User: What is the target, and where does the binder sit on it?

Model: It is a tetratricopeptide repeat protein from a Gammaproteobacteria bacterium, possibly just one domain. The binder, a nanobody, sits on a largely helical surface that mixes hydrophobic and charged side chains. Every structure and outcome here is computed, and none is measured.

User: Here is the target: MDMLQSLLKLYDEGQDNVLLRFSLGNEYFKRERYDEAEHHLRAALAHDPEYSAAWKILGRTLADAGRPLEAVAVFERGIEVAEGRGDIQAAKEMRVFLKRARKAVEGGGAG

And the starting nanobody, numbered sequentially rather than by an antibody scheme: DVQLVESGGGLVQPGGSLRLSCAASESISNIFSLAWYRQGPGEQRELVAVIIIGDTTAYADSVKGRFTISRDNAKNMVYLLMSNLRPEDTAVYYCNRVNYEPWGQGTQVTVSS

In silico complex, binder last:
Amino acid sequence: MDMLQSLLKLYDEGQDNVLLRFSLGNEYFKRERYDEAEHHLRAALAHDPEYSAAWKILGRTLADAGRPLEAVAVFERGIEVAEGRGDIQAAKEMRVFLKRARKAVEGGGAG
Amino acid sequence: DVQLVESGGGLVQPGGSLRLSCAASESISNIFSLAWYRQGPGEQRELVAVIIIGDTTAYADSVKGRFTISRDNAKNMVYLLMSNLRPEDTAVYYCNRVNYEPWGQGTQVTVSS
Repeated sequence: MDMLQSLLKLYDEGQDNVLLRFSLGNEYFKRERYDEAEHHLRAALAHDPEYSAAWKILGRTLADAGRPLEAVAVFERGIEVAEGRGDIQAAKEMRVFLKRARKAVEGGGAG
Repeated sequence: DVQLVESGGGLVQPGGSLRLSCAASESISNIFSLAWYRQGPGEQRELVAVIIIGDTTAYADSVKGRFTISRDNAKNMVYLLMSNLRPEDTAVYYCNRVNYEPWGQGTQVTVSS
């Protein structure tokens, strides 16, 4: 049973918490299943809005799905969260992605 | 489900200002993202402003510095303050949850030179 199938089994059995939702979202992101990734990452952030990694992966999901304006807002919020928690590495990573998303907004509009 | 109804459109002169309103039928405090879109004549609908949980905002380059999205969770309202309006801002404006259907009727903004 692969990782996604294992996570989905737990979810189907009724588990619903920040770590499970993040893990599902991240797994869908890696598989380029952006709608499913977004769904679970938003649920992870509903459980814990201070979860820096979920902000990062959600922003990347939106950018890779061709939705850079939304990604900009998500990365900006995620940087505030990461800095507020002292997570300097997460903030630095999101700034790189933020710069790319802003450039994509300039180049074609968000759609 | 949340119903969103746009209002506040009208005819304005170039350089003018207008505030659009979007009334929600229920609480918006837990809606992750809310946005204003517009669709000009013969054009595709485009996202012009977004506000997410925590009140972080982002804007399309065509409106940045001239438009301000905001929300009032106590009144279940989303706003778009538009200033320094130009003829190219002429469009039907829609308020919606981001990446969500169906769409409302929108509100017409006409900037006449």

What touches what?

Model: The binder's F32, in CDR1, rests against target R42, L45, W55, L58 and V74. In CDR2, I52 meets target W55, A73, V74 and R77, T56 meets A73, and A58 meets L69, V72 and A73. Binder V50 and framework L47 also cover target L69. In CDR3, V98 lies against target E70 and N99 against R67.

User: Would F32M, T56Y and A58F leave the nanobody binding any differently from the start?

Model: Yes, far more weakly, by prediction. No reliable pose emerges, so the new contacts are unknown. Losing the ring at binder 32 or crowding target A73 with new rings could each be responsible.

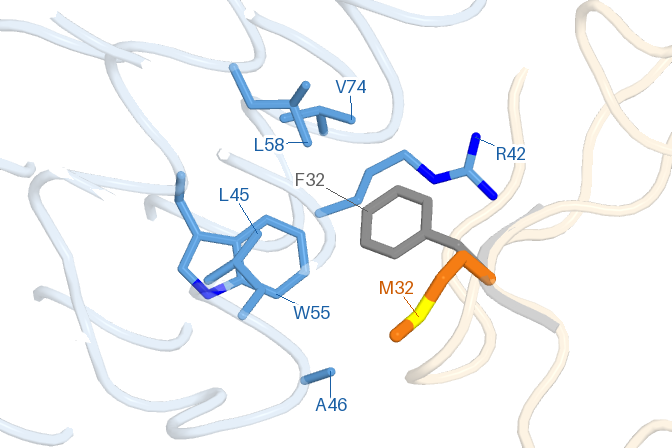
F32M overlaid on the earlier pose near target R42, L45 and W55, with the old side chain gray, the new one orange and target residues blue. The close-ups each come from a single predicted structure, whose polar contacts are dashed; a bond that most other predictions lack is treated as absent in the text.

User: Should I prioritize T56E, A58F and N99Y?

Model: No, predicted binding falls sharply. The complex cannot be modelled with confidence. Phenylalanine may be too large for alanine's place against target L69, V72 and A73, and glutamate may repel target E76, but neither is tested alone.

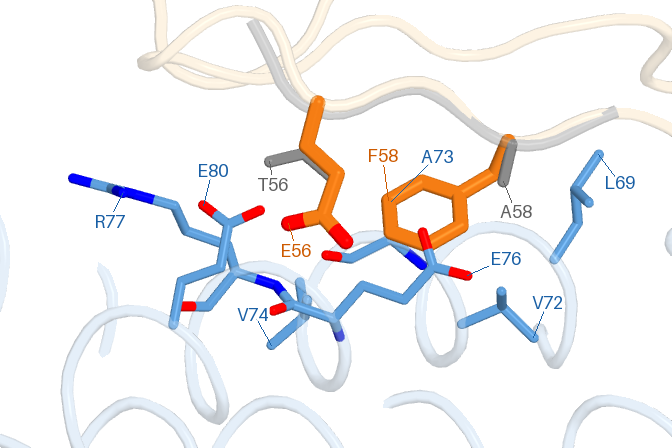
A58F and T56E overlaid on the earlier pose near target L69, A73 and E76.

User: Does binding go down with F32L, T56V and N99K?

Model: Yes, it is predicted to drop steeply. The pose is uncertain. Binder 32 loses its aromatic ring, 56 loses its hydroxyl, and 99 brings a positive charge toward target R67. Any of these might hurt.

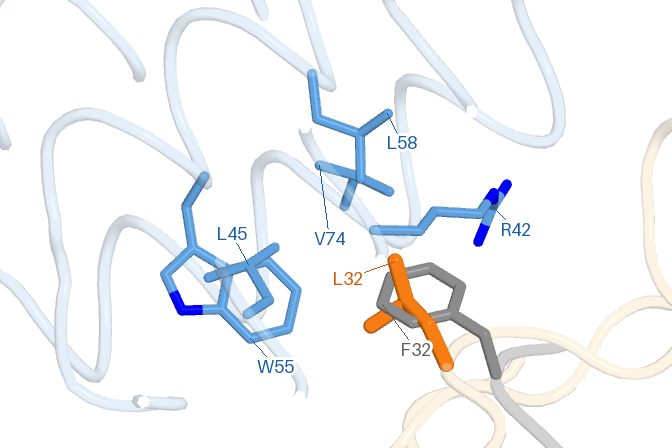
F32L beside target R42, L45, W55, L58 and V74.

User: After F32D, I52L and I53L, is binding more or less avid?

Model: Much less avid, the prediction suggests. With no dependable pose, I can only infer that aspartate suits the greasy patch around target L45, W55 and L58 poorly. The two CDR2 changes may contribute.

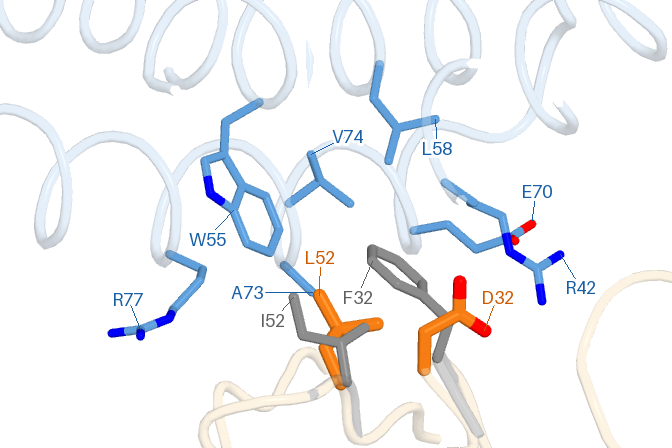
F32D and I52L overlaid on the earlier pose near target W55, L58 and V74.

User: Would Y59E alone make a difference?

Model: Yes, predicted binding is stronger, and this becomes the current lead. The CDR2 tyrosine only grazes target L69 and V105, and glutamate grazes just L69. Binder N99 also loses its packing against target R67. These contacts do not explain the gain.

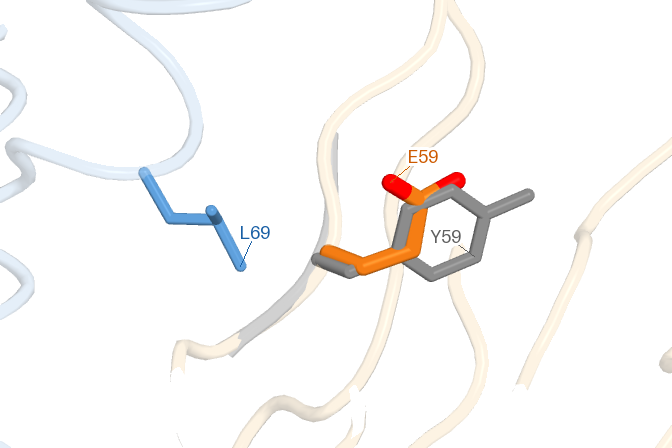
Y59E beside target L69.

User: Should I prioritize adding F32W, T56S and N99H?

Model: Yes, predicted binding rises, and all three join E59 in the current lead. W32 keeps phenylalanine's contacts with target R42, W55, L58 and V74, though not L45. T56 only packs in this area, whereas S56 hydrogen bonds to target E76 and the backbone of A73. H99 packs against and hydrogen bonds to target R67, which N99 merely brushes. The new bonds plausibly help, but no single change can claim the credit.

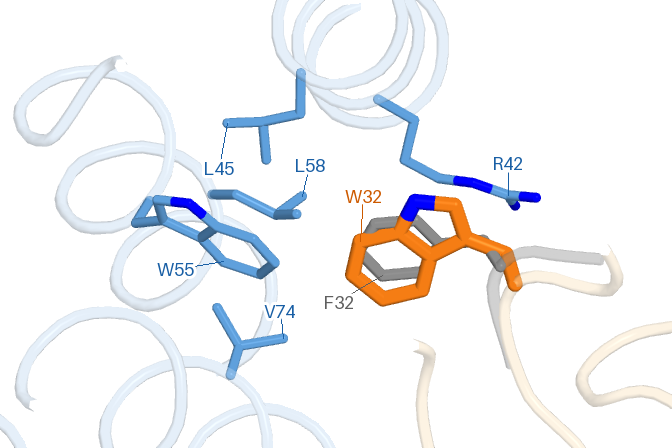
F32W beside target R42, L45, W55, L58 and V74.

User: Does binding fall with I52Q, G54T and S56G?

Model: Yes, a large fall is predicted. No trustworthy pose results. Glutamine puts a polar group where isoleucine covers target W55, A73 and V74, and glycine removes serine's hydrogen-bonding hydroxyl. Both are plausible costs.

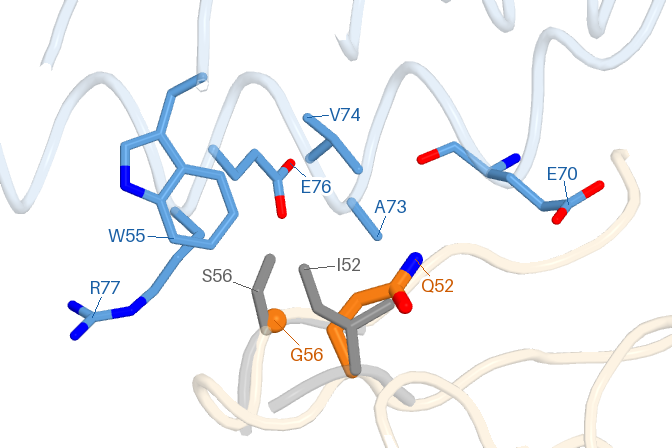
I52Q and S56G overlaid on the earlier pose near target W55, A73 and E76.

User: More or less avid after I52A, I53L and S56P?

Model: Far less avid, as modelled. The binder's placement is unresolved. Alanine may leave a gap over target V74, while proline lacks serine's hydroxyl and could distort CDR2.

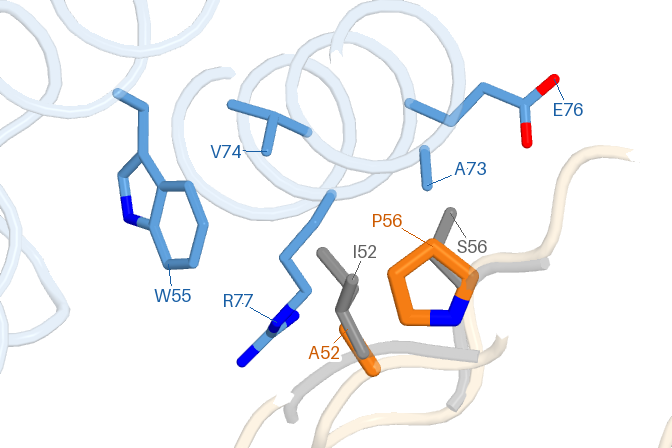
I52A and S56P overlaid on the earlier pose near target A73, V74 and E76.

User: Would I53R bind any differently from the current lead?

Model: Yes, much more weakly, in the prediction. This one change leaves no convincing pose, although I53 only skims target R77. Such a faint contact does not explain the loss.

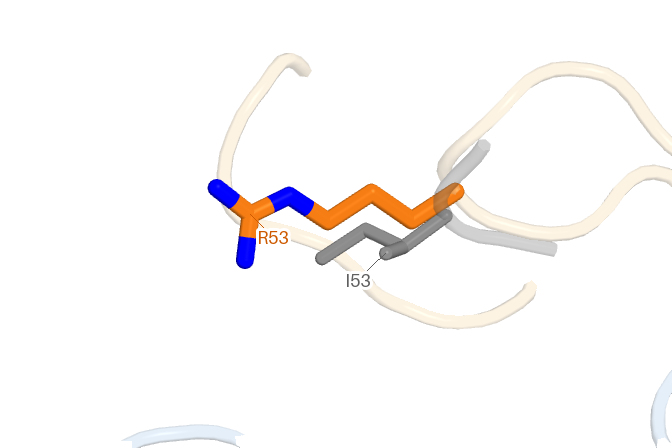
I53R overlaid on the earlier pose, with no target residue close enough to draw.

User: Do I52T, S56Y and A58V deserve priority?

Model: No, expected binding drops heavily. There is no reliable complex to inspect. Threonine offers less hydrophobic surface at binder 52, while tyrosine and valine add bulk against the target helix carrying V72 and A73. Their effects cannot be separated.

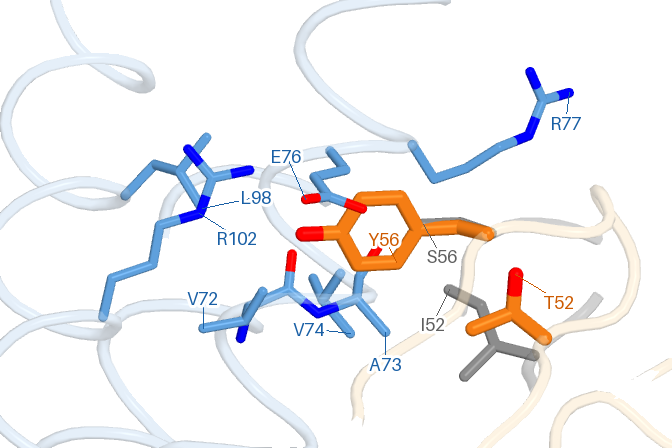
S56Y and I52T overlaid on the earlier pose near target A73, E76 and R77.

User: Does S56F by itself lower binding?

Model: Yes, predicted binding goes down. The ring lies against target E76, R77 and E80, and the backbone of binder I53 gains a hydrogen bond to R77. However, serine's bonds to target A73 and E76 disappear. The new contacts apparently do not compensate, suggesting that a small hydroxyl fits better here.

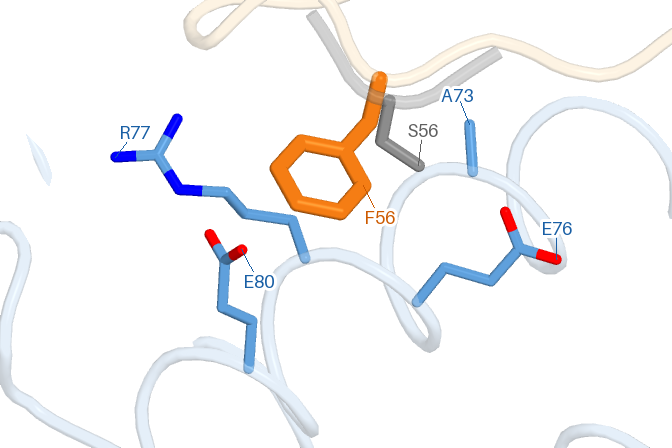
S56F beside target A73, E76, R77 and E80.

User: After V50I, G54P and S56R, is binding more or less avid?

Model: Far less avid, by computation. The pose is doubtful. Isoleucine adds bulk at target L69, proline restricts the loop, and arginine replaces serine close to the like-charged target R77. Each could interfere.

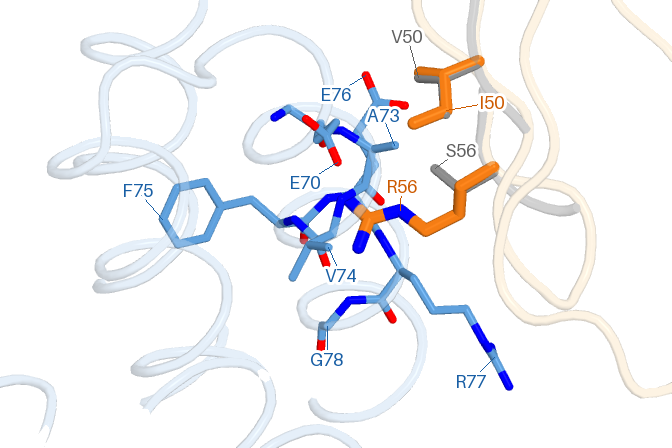
S56R and V50I overlaid on the earlier pose near target A73, E76 and R77.

User: Would V98I alter binding?

Model: No, the prediction is essentially unchanged, so the current lead keeps valine. Both side chains rest against target E70, and extra hydrocarbon seems to offer that acidic residue little.

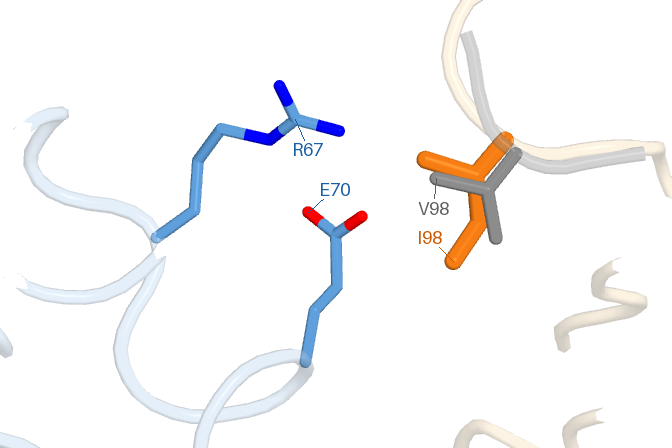
V98I beside target R67 and E70.

User: Should I prioritize I53Y, S56K and E59Q?

Model: No, predicted binding falls a long way. No pose is credible. Binder 53 and 59 make only glancing contacts in the current lead, while lysine removes serine's hydroxyl from target A73 and E76. That is a suspect, though I53R shows that a faint contact need not mean a tolerant position.

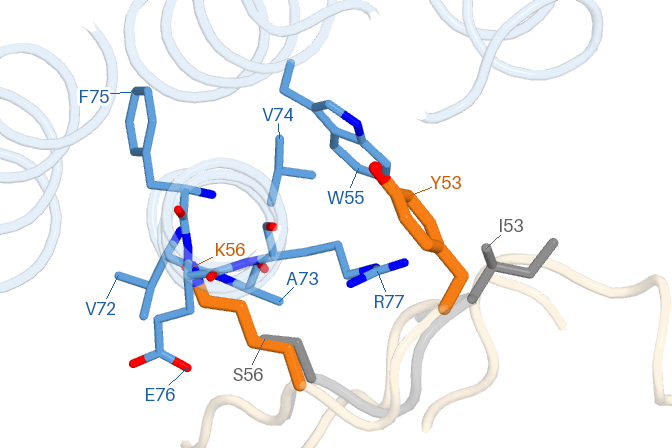
S56K and I53Y overlaid on the earlier pose near target A73, E76 and R77.

User: Does binding go down with I52V, I53L and E59Q?

Model: Yes, steeply, according to the prediction. Even these conservative changes leave the pose uncertain. Valine may cover target W55 and V74 less fully than isoleucine, but the other two changes cannot be ruled out.

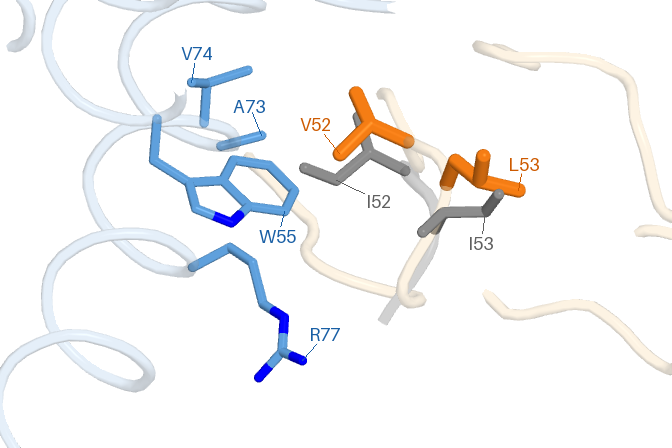
I52V and I53L beside target W55, A73, V74 and R77.

User: More or less avid with V50Y?

Model: Much less avid, as predicted. Valine sits against target L69, and with tyrosine no dependable pose is found. The likely reason is too little room for a large ring.

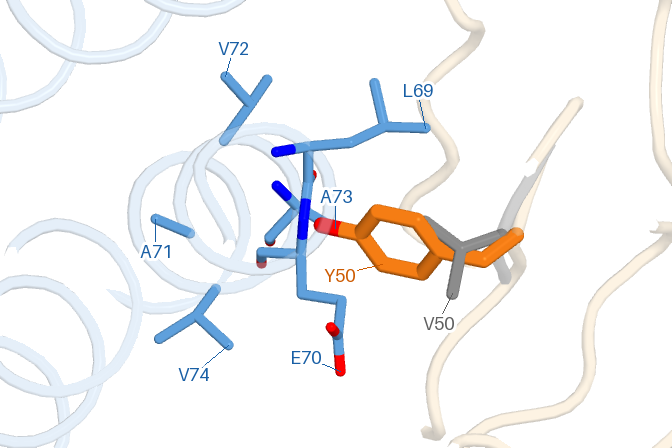
V50Y overlaid on the earlier pose near target L69, E70 and A73.

User: Would G54Y, E59V and V98T change the binding?

Model: Yes, it is predicted to be far stronger, and all three enter the current lead. G54 hardly reaches target R77, whereas Y54 spreads over P49, W55 and R77. T98 keeps valine's packing on target E70 and adds a hydrogen bond to it. V59, like glutamate, just grazes target L69.

Elsewhere, binder H99 trades its hydrogen bond with target R67 for one with D35, and binder K64 is no longer close to the like-charged target R102. The added aromatic surface and the hydroxyl at 98 are plausible contributors, but neither is isolated.

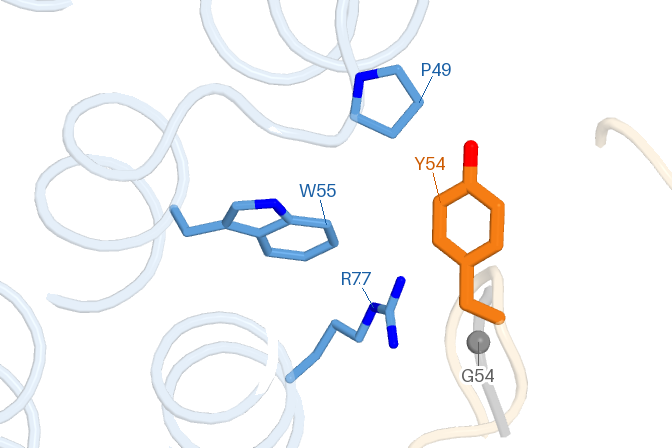
G54Y beside target P49, W55 and R77.

User: Should I prioritize W32F, Y54L and A58N?

Model: No, predicted binding falls sharply. F32 keeps target R42, L45 and L58 but loses W55. L54 loses target P49 and W55, retaining R77 and bonding to it through its backbone. N58 hydrogen bonds to the backbone of target L69 but gives up A73. Binder S33 and T98 gain hydrogen bonds to target R42, and I53 now meets W55. These additions apparently cannot replace the lost packing, though the blame cannot be assigned to one change.

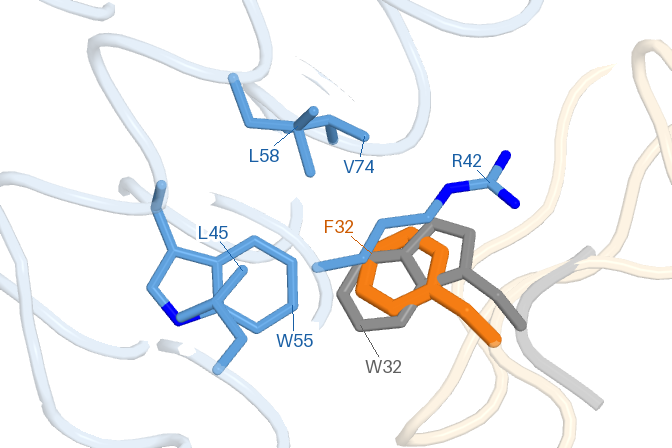
W32F beside target R42, L45, W55, L58 and V74.

User: Which design comes out best overall?

Model: The one carrying F32W, G54Y, T56S, Y59V, V98T and N99H. It has a confidently modelled interface and far stronger predicted binding than the start.

Its sequence is: DVQLVESGGGLVQPGGSLRLSCAASESISNIWSLAWYRQGPGEQRELVAVIIIYDSTAVADSVKGRFTISRDNAKNMVYLLMSNLRPEDTAVYYCNRTHYEPWGQGTQVTVSS

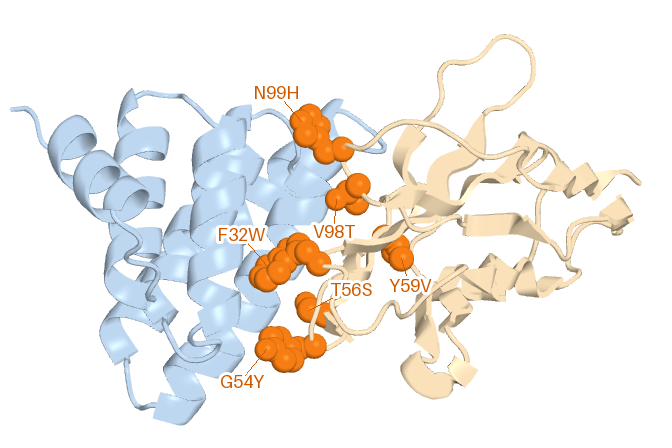
The final complex, with the target pale blue, the binder pale orange and side chains that differ from the start as orange spheres.

User: So what does this target want from a binder?

Model: The predictions favor large aromatics around target W55: binder W32, which also covers R42, L45 and L58, and Y54, which also reaches P49 and R77. Along the target helix from L69 to V74, they favor compact hydrophobic residues, namely binder L47, V50, I52 and A58.

Around that core, they favor modest polar side chains: binder S56 bonding to the backbone of target A73, T98 to E70, and H99 to D35 while resting on R67. The favored new residues arrive in groups, so their individual worth is uncertain.

The clearest things to avoid, from single changes, are tyrosine at binder 50, arginine at 53 and phenylalanine at 56. Every variant that replaces I52 or A58, or puts a nonaromatic residue at 32, is also predicted to bind far more weakly, though always alongside other changes.